The target was a RelE/ParE family toxin of a type II toxin-antitoxin system from Hyphomicrobiales.

Target sequence: MTLKLKVRTSAQNDLLEIWRFVAVNDADAADRLLDRIDKVFAMLADHALAGRARPELGAGVRSFPTGSYIVFYRYDDGGTIDVVRVLSGFLDFGDDDFL

Starting nanobody, numbered sequentially: EVQLLESGGGLVQAGDSLRLSCAASGRTFIIRSMGWFRQAPGKEREFVAAITMSGGDTYYADSVKGRFTISRDNAKNTVYLQMNSLKPEDTAIYYCAASLVRLSPRYDFDTLDWYWGQGTQVTVSS

Here is the predicted structure of the unmutated complex.
């Protein structure tokens, strides 16, 4: 079963900030990191329940770690993987990050 | 901020060819995919073609396969759409689009959030 991917503007802005942070020292490493994150998105489209359920962060929210980052997404009955945020695993996550 | 500038539109006769260009500027180092959409009067904007900037994977709407070819020039941060065997139903405003994600068949290209150009008119008379 092939699910649709949607990557929200909020998540694309997160990817930009990740790229900028890494690219200060190594633009090739920044590109490879974004490639790895893209592969995680594709994997989540195949395995929508792979992420850990995070009901404390919002209805339907799940998280999947990749390296130093965590992909936050929603899976709904419409067959869409909705990538909401990509955040550093070292950050303190609060309700504001998902409201 | 990414800025996209389309060129190459115009009025042509059925059977003719046109080549559209889209030059990307601004934060172009992070653009992972570029493409073309079109919108005919009274219709929704629809996907035409896309290409990944790294690896050069291409994707086409069924309505243009075999007639249109997308290509890229990474040194110029530019993508091209070669449109051959044009038909009156190809008449539309053609929009350049860019994305920070690397496209794959997993995406619904119509619902992905894109950065959009201003559009260029293509008119094909019979």
């Amino acid at each position: 079963m092939t699910l649709k991917l949607k990557v929200r503007t909020s998540a694309q802005n997160d990817l930009l900030e990740i790229w900028r942070f890494v690219a200060v020292n190594d633009a090739d490493a920044a590109d490879r990191l974004l490639d790895r994150i893209d592969k995680v998105f594709a994997m989540l489209a195949d395995h929508a329940l792979a992420g850990r359920a995070r009901p404390e962060l919002g209805a339907g929210v799940r998280s999947f770690p990749t390296g130093s980052y965590i992909v936050f997404y929603r899976y709904d009955d419409g067959g869409t993987i909705d990538v909401v945020r990509v955040l550093s695993g070292f950050l303190d996550f609060g309700d504001d990050d998902f409201l | 901020e990414v800025q996209l500038l389309e060129s190459g539109g115009g009025l042509v006769q059925a059977g003719d060819s046109l080549r559209l260009s889209c030059a990307a500027s601004g934060r172009t180092f992070i653009i992972r995919s570029m493409g073309w959409f079109r919108q005919a009067p009274g219709k929704e904007r629809e996907f035409v073609a896309a290409i990944t900037m790294s690896g050069g994977d291409t994707y086409y709407a069924d309505s243009v396969k075999g007639r249109f070819t997308i290509s890229r020039d990474n040194a110029k941060n530019t993508v091209y759409l070669q449109m051959n065997s044009l038909k009156p139903e190809d008449t539309a405003i053609y929009y350049c689009a860019a994305s920070l994600v690397r496209l794959s068949p997993r995406y619904d290209f119509d619902t992905l959030d894109w950065y959009w150009g201003q559009g260029t008119q293509v008119t094909v008379s019979s």

All structures and substitution effects described here were inferred by computation rather than measured.

## Mutant 1: R102E and R106S

Together, R102E and R106S made the nanobody a looser predicted binder than the starting design. In binder CDR3, Arg102 had formed a backbone hydrogen bond with target Asp38, while Arg106 lay against target Leu5 and Ala42, paired backbones with Leu5 and formed a salt bridge with Asp46. The mutant could not be placed reliably. Glutamate near Asp38 may have been repelled, but neither substitution was isolated here.

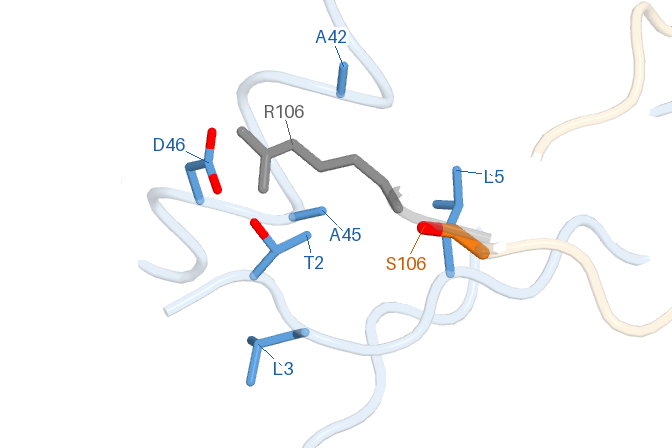
R106S near target Leu5, Ala42 and Asp46, with the old side chain in gray, the new one in orange and target residues in blue. Each close-up shows one of several predicted models, with close polar atoms joined by dashes; the text counts only contacts that most of the models share.

## Mutant 2: R106G

With R106G, predicted affinity fell, and no dependable binding pose emerged. Glycine removed the side chain that had reached target Asp46, and its flexibility may have unsettled the backbone pairing with Leu5 in the target's strand.

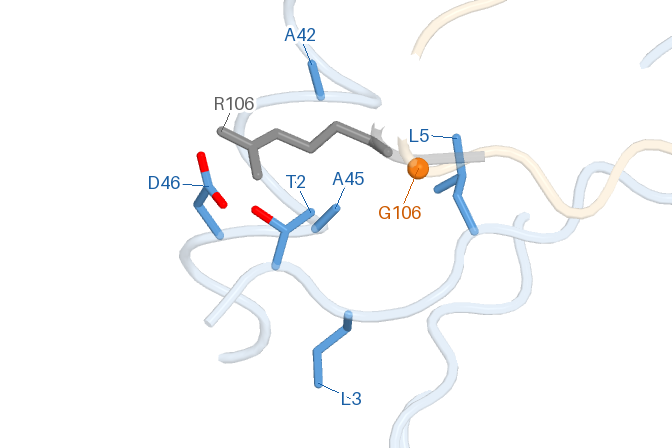
R106G beside target Leu5, Ala42 and Asp46.

## Mutant 3: R27A and L100R

The pair R27A and L100R gave what was probably a worse binder, according to the prediction. Arg27 in CDR1 had sat near the like charge of target Arg20, and Leu100 in CDR3 against Gln12 and Leu16 of a target helix. The new arrangement was uncertain; any relief of repulsion may have been outweighed by placing a charge beside Leu16.

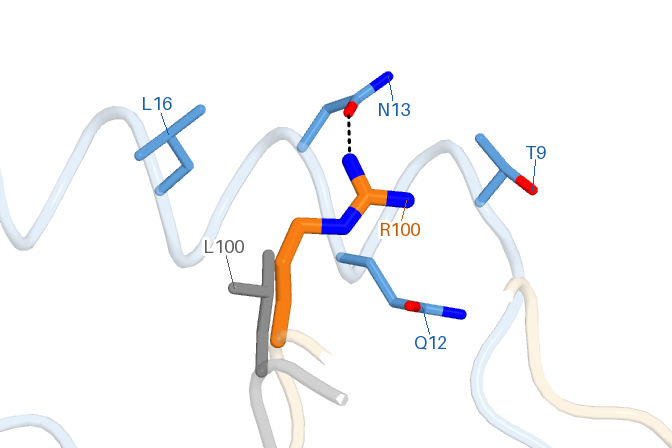
L100R beside target Gln12 and Leu16.

## Mutant 4: R32V and L100H

When R32V and L100H were applied, predicted binding went down sharply, leaving no credible pose. Arg32 in CDR1 had rested on target Leu34 and formed salt bridges with Asp35 and Asp38, which valine could not reproduce. Histidine also offered target Leu16 a more polar partner, so either substitution could have been responsible.

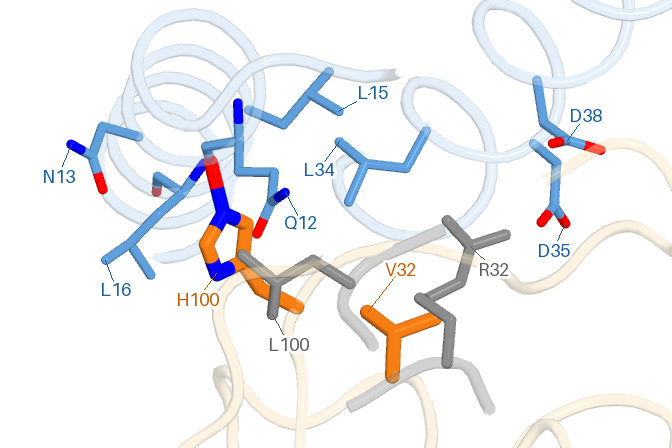
L100H and R32V with target Gln12, Leu16, Leu34, Asp35 and Asp38.

## Mutant 5: R102Y and Y107V

R102Y with Y107V made the nanobody a far looser binder in the prediction, and its placement became unclear. Besides removing a positive charge near target Asp38, the pair shrank CDR3 residue 107, whose ring had covered target Leu5 and Val7. Valine was plausibly too short to do the same.

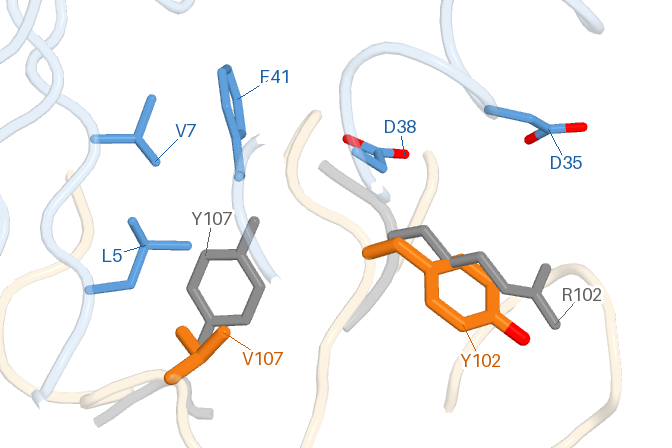
Y107V and R102Y with target Leu5, Val7, Asp38 and Phe41.

## Mutant 6: R32I and Y107P

Through R32I and Y107P, computed affinity fell steeply, and no trustworthy complex was obtained. Isoleucine could not pair with target Asp35 and Asp38, while proline removed the ring over Leu5 and Val7 and constrained the binder's backbone. Their separate costs were unknown.

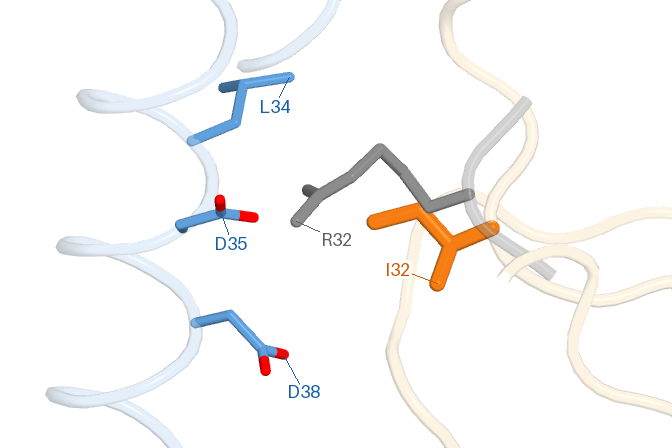
R32I facing target Leu34, Asp35 and Asp38.

## Mutant 7: L100V and Y107R

Combining L100V and Y107R yielded a binder predicted to be much worse, without a settled pose. Valine shortened the side chain facing target Gln12 and Leu16, and arginine brought charge to nonpolar Leu5 and Val7. Both could have eroded hydrophobic contact.

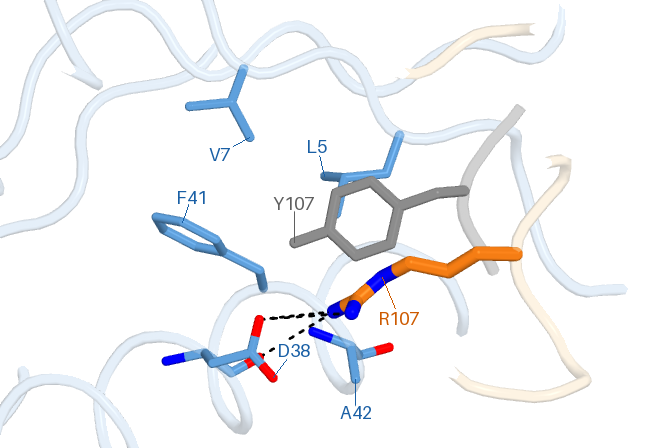
Y107R near target Leu5, Val7 and Phe41.

## Mutant 8: L100Y and Y115F

Once L100Y and Y115F were introduced, predicted binding went up. Tyr100 kept the leucine's contacts with target Gln12 and Leu16 and added a backbone hydrogen bond with Gln12. Also in CDR3, Tyr115 had only grazed target Gln12 and Asn13, whereas Phe115 settled against Thr9 and Gln12. The rings apparently fitted this helix more closely, and both were carried forward in the best design so far.

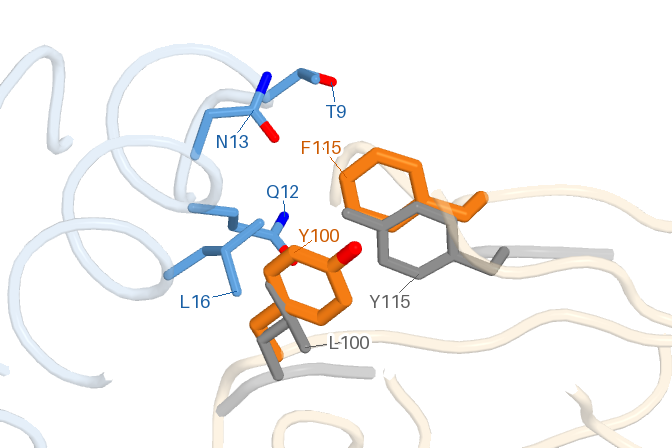
L100Y and Y115F along target Thr9, Gln12, Asn13 and Leu16.

## Mutant 9: Y107E

Y107E made the nanobody a far looser predicted binder than the best design so far, with no reliable pose. This lone substitution showed that the binder's Tyr107 mattered in itself, presumably because a carboxylate was a poor replacement for a ring against target Leu5 and Val7.

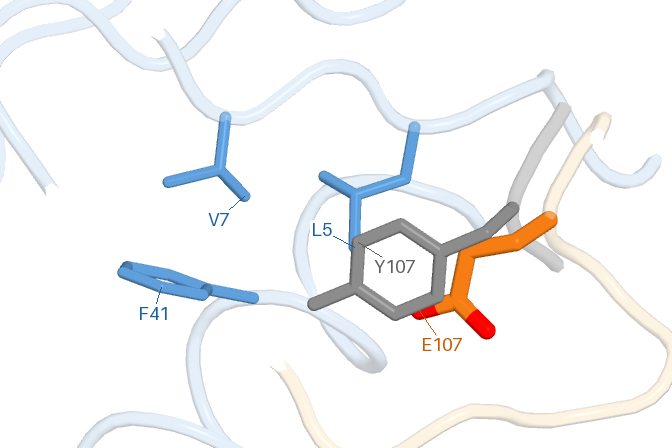
Y107E beside target Leu5, Val7 and Phe41.

## Mutant 10: F29L and Y107N

With F29L and Y107N, modelled affinity fell. Leu29 in CDR1 still met target Trp19, as phenylalanine had, but Asn107 merely brushed target Leu5 and no longer reached Val7. The binder's Pro105 also lost a backbone hydrogen bond with target Lys4. These changes pointed toward position 107 without excluding a cost at 29.

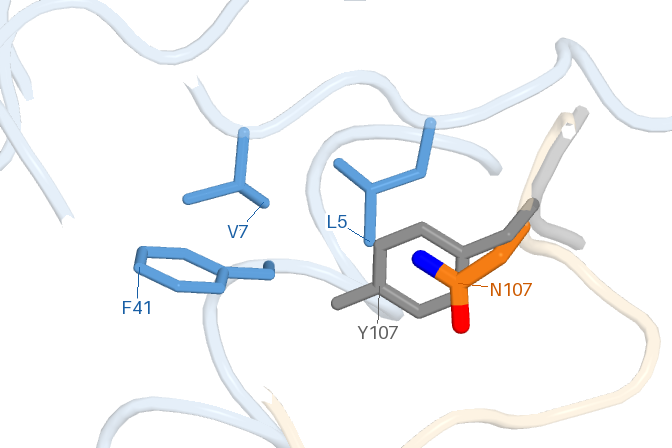
Y107N near target Leu5, Val7 and Phe41.

## Mutant 11: R32T and R106S

R32T combined with R106S was predicted to give a much worse binder, whose position could not be established. Threonine lacked the charge and length for Arg32's salt bridges with target Asp35 and Asp38, and serine could not form that of Arg106 with Asp46. This mutant alone could not apportion the loss.

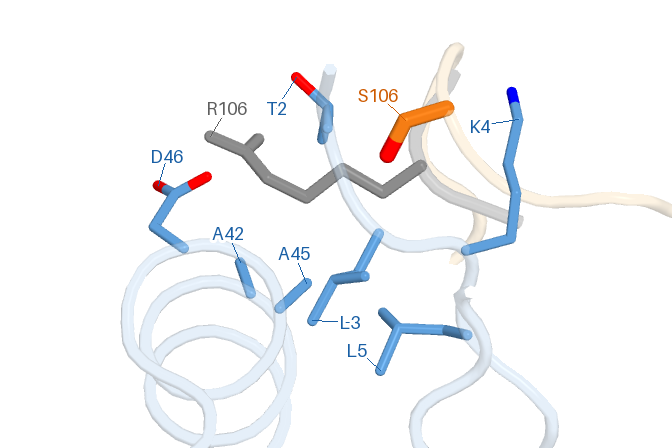
R106S, overlaid on the earlier design's pose, near target Thr2, Leu5, Ala42 and Asp46.

## Mutant 12: Y107I

When Y107I was applied, computed binding went down markedly. Ile107 retained target Leu5 but lost Val7. The binder's Arg106 gained contact with target Ala45, while its Asp113 and Phe115 no longer nestled against Thr9. Hydrophobicity alone thus seemed insufficient, and the ring may have helped position the rest of CDR3.

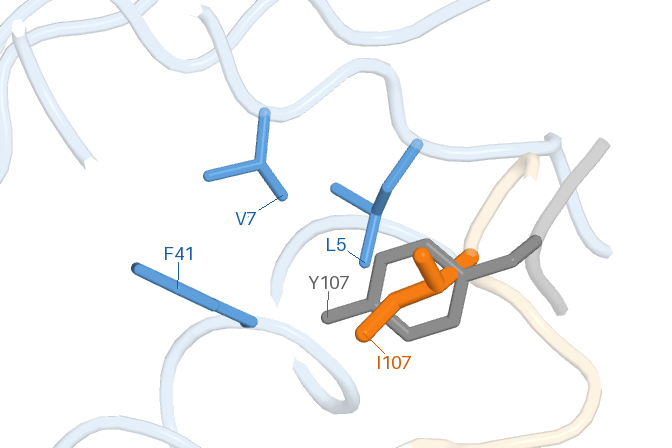
Y107I beside target Leu5, Val7 and Phe41.

## Mutant 13: R106S

R106S alone made the nanobody a tighter predicted binder and was carried forward. Serine gave up contact with target Thr2 and Ala42 and the salt bridge with Asp46, but still touched Leu5 and paired with its backbone. The contacts did not explain the gain, though they showed the salt bridge to be dispensable here. The result also implicated R32T in the decline of mutant 11.

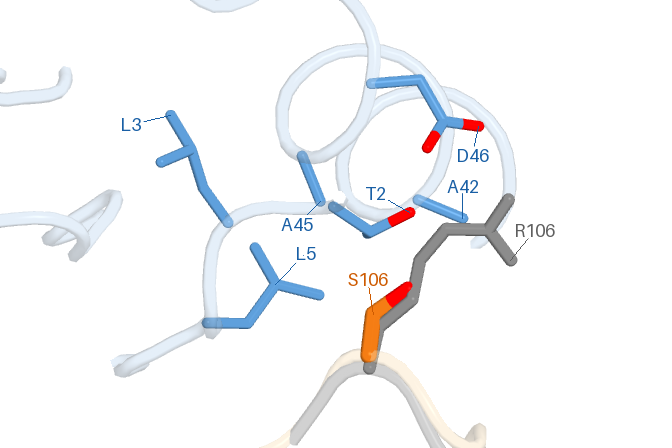
R106S with target Thr2, Leu5, Ala42 and Asp46.

## Mutant 14: S99L

Through S99L, predicted affinity fell far below that of the best design so far. Ser99 in CDR3 had hydrogen-bonded to target Gln12. Leucine could not supply that bond and added bulk that this loop may not have accommodated; the resulting pose was uncertain.

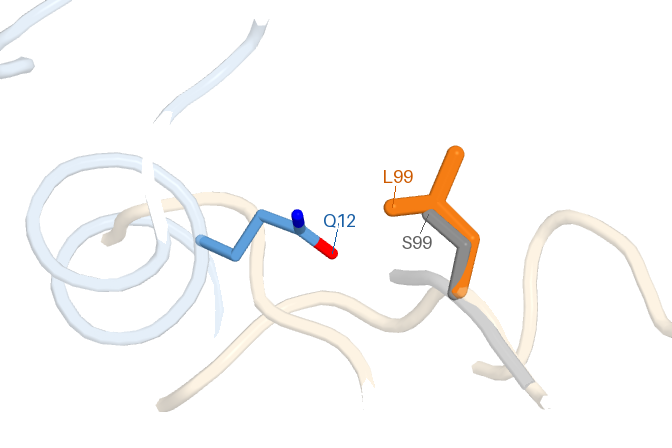
S99L, overlaid on the earlier design's pose, beside target Gln12.

## Mutant 15: V101I

V101I produced a binder expected to be much worse, with no convincing placement on the target. Val101 in CDR3 had fitted against target Val7 and Gln12. Such sensitivity to one extra carbon suggested that there was little spare room.

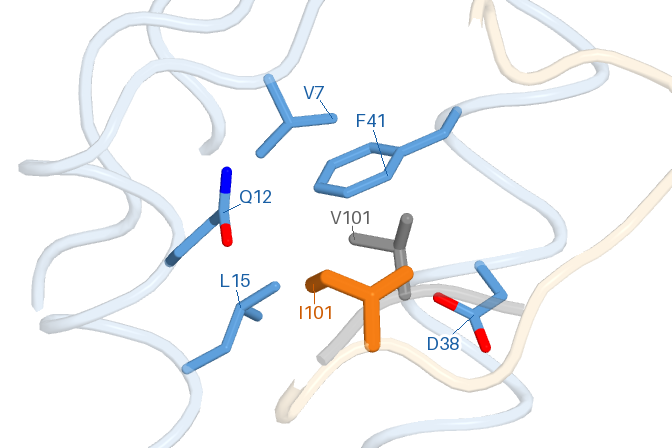
V101I among target Val7, Gln12, Leu15 and Phe41.

## Mutant 16: F29L and F115E

After F29L and F115E were introduced, predicted binding went down steeply. Leu29 kept target Trp19 but lost Leu16, and Glu115 made no lasting contact where phenylalanine had covered Thr9 and Gln12. The binder's Ser99 and Tyr100 also lost their hydrogen bonds with target Gln12, and Val101 left Val7. Removing either ring could have started this wider loosening.

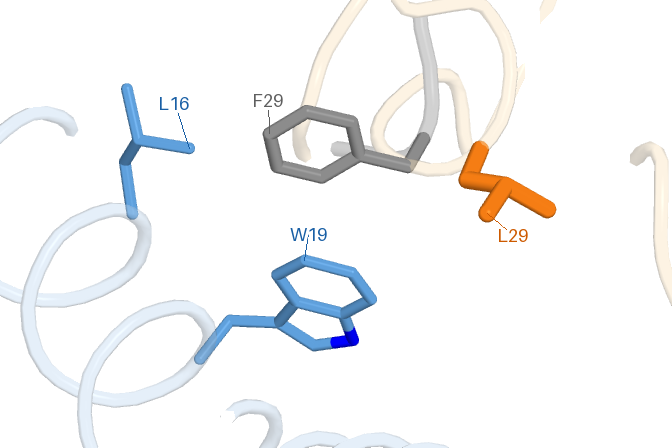
F29L beside target Leu16 and Trp19.

## Mutant 17: Y100L

The reversion Y100L made the nanobody a far looser binder in the model. Leucine still touched target Leu16 but lost both the close fit and the backbone hydrogen bond with Gln12. Elsewhere, the binder's Phe29 left target Leu16, and Pro105 lost its hydrogen bond with Lys4. Tyr100 therefore contributed in its own right, perhaps by steadying both loops.

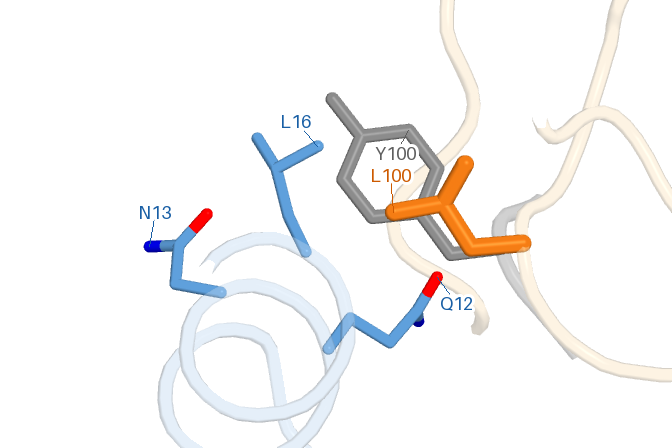
Y100L near target Gln12, Asn13 and Leu16.

## Mutant 18: S99L and L112G

With S99L and L112G together, predicted affinity rose, and both were retained. Leu99 only skimmed target Gln12, forfeiting serine's hydrogen bond. In CDR3, Leu112 had lain against target Val7, whereas Gly112 just brushed Lys6. The binder's Arg27 came against target Arg20, and Ser106 kept only its backbone pairing with Leu5.

These contacts did not readily explain the gain. Since S99L alone had been so costly in the same background, glycine may have supplied room or flexibility for Leu99, although L112G was never tested alone.

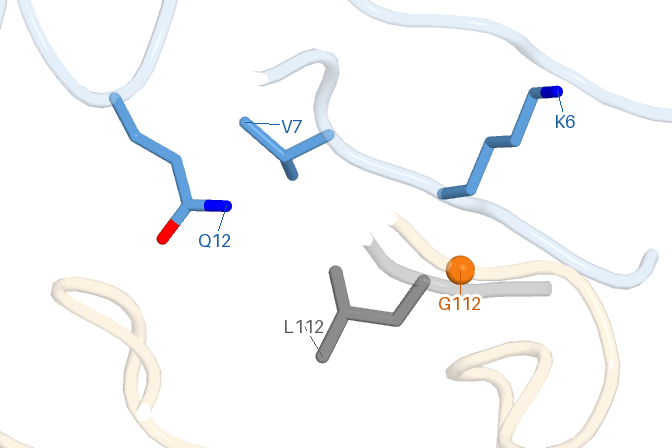
L112G near target Lys6, Val7 and Gln12.

## What the target asks of a binder

Mutant 18 was the best design overall. It carried S99L, L100Y, R106S, L112G and Y115F, had a confidently modelled interface, and was predicted to bind far better than the starting design.

Final sequence: EVQLLESGGGLVQAGDSLRLSCAASGRTFIIRSMGWFRQAPGKEREFVAAITMSGGDTYYADSVKGRFTISRDNAKNTVYLQMNSLKPEDTAIYYCAALYVRLSPSYDFDTGDWFWGQGTQVTVSS

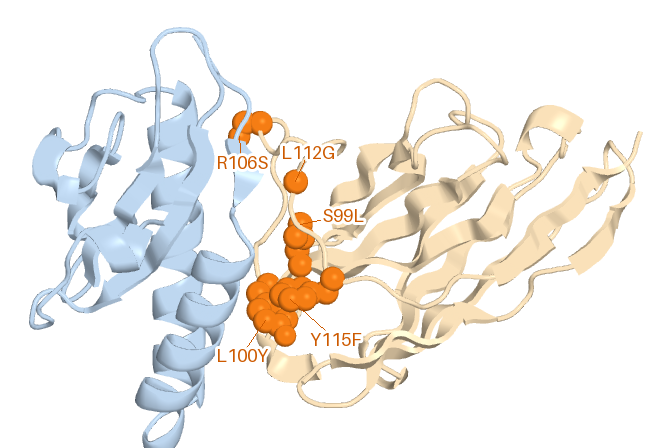
The final complex, with the target in pale blue, the binder in pale orange and side chains differing from the start as orange spheres.

Along the target helix from Thr9 to Trp19, the predictions favored aromatic binder residues: Tyr100 against Gln12 and Leu16 and, on less direct evidence, Phe115 against Thr9 and Gln12 and Phe29 against Leu16 and Trp19. The binder's Ile30 added hydrophobic contact and Asp113 hydrogen-bonded to Thr9 and Gln12, though neither was varied. Opposite target Asp35 and Asp38, the predictions favored keeping Arg32 and Arg102, although these were only ever replaced alongside other substitutions.

At the target's strand, they favored a compact Val101 against Val7 and Phe41, and serine at 106, which joined the binder's Asp108 in backbone pairing with Leu5. Tyr107 was preferred to every replacement tried, although it finally rested against target Lys6 instead of Leu5 and Val7. The changes to avoid were loss of the ring at 100 or 107, isoleucine at 101, glycine at 106 (tested only in the starting design), and leucine at 99 without glycine at 112.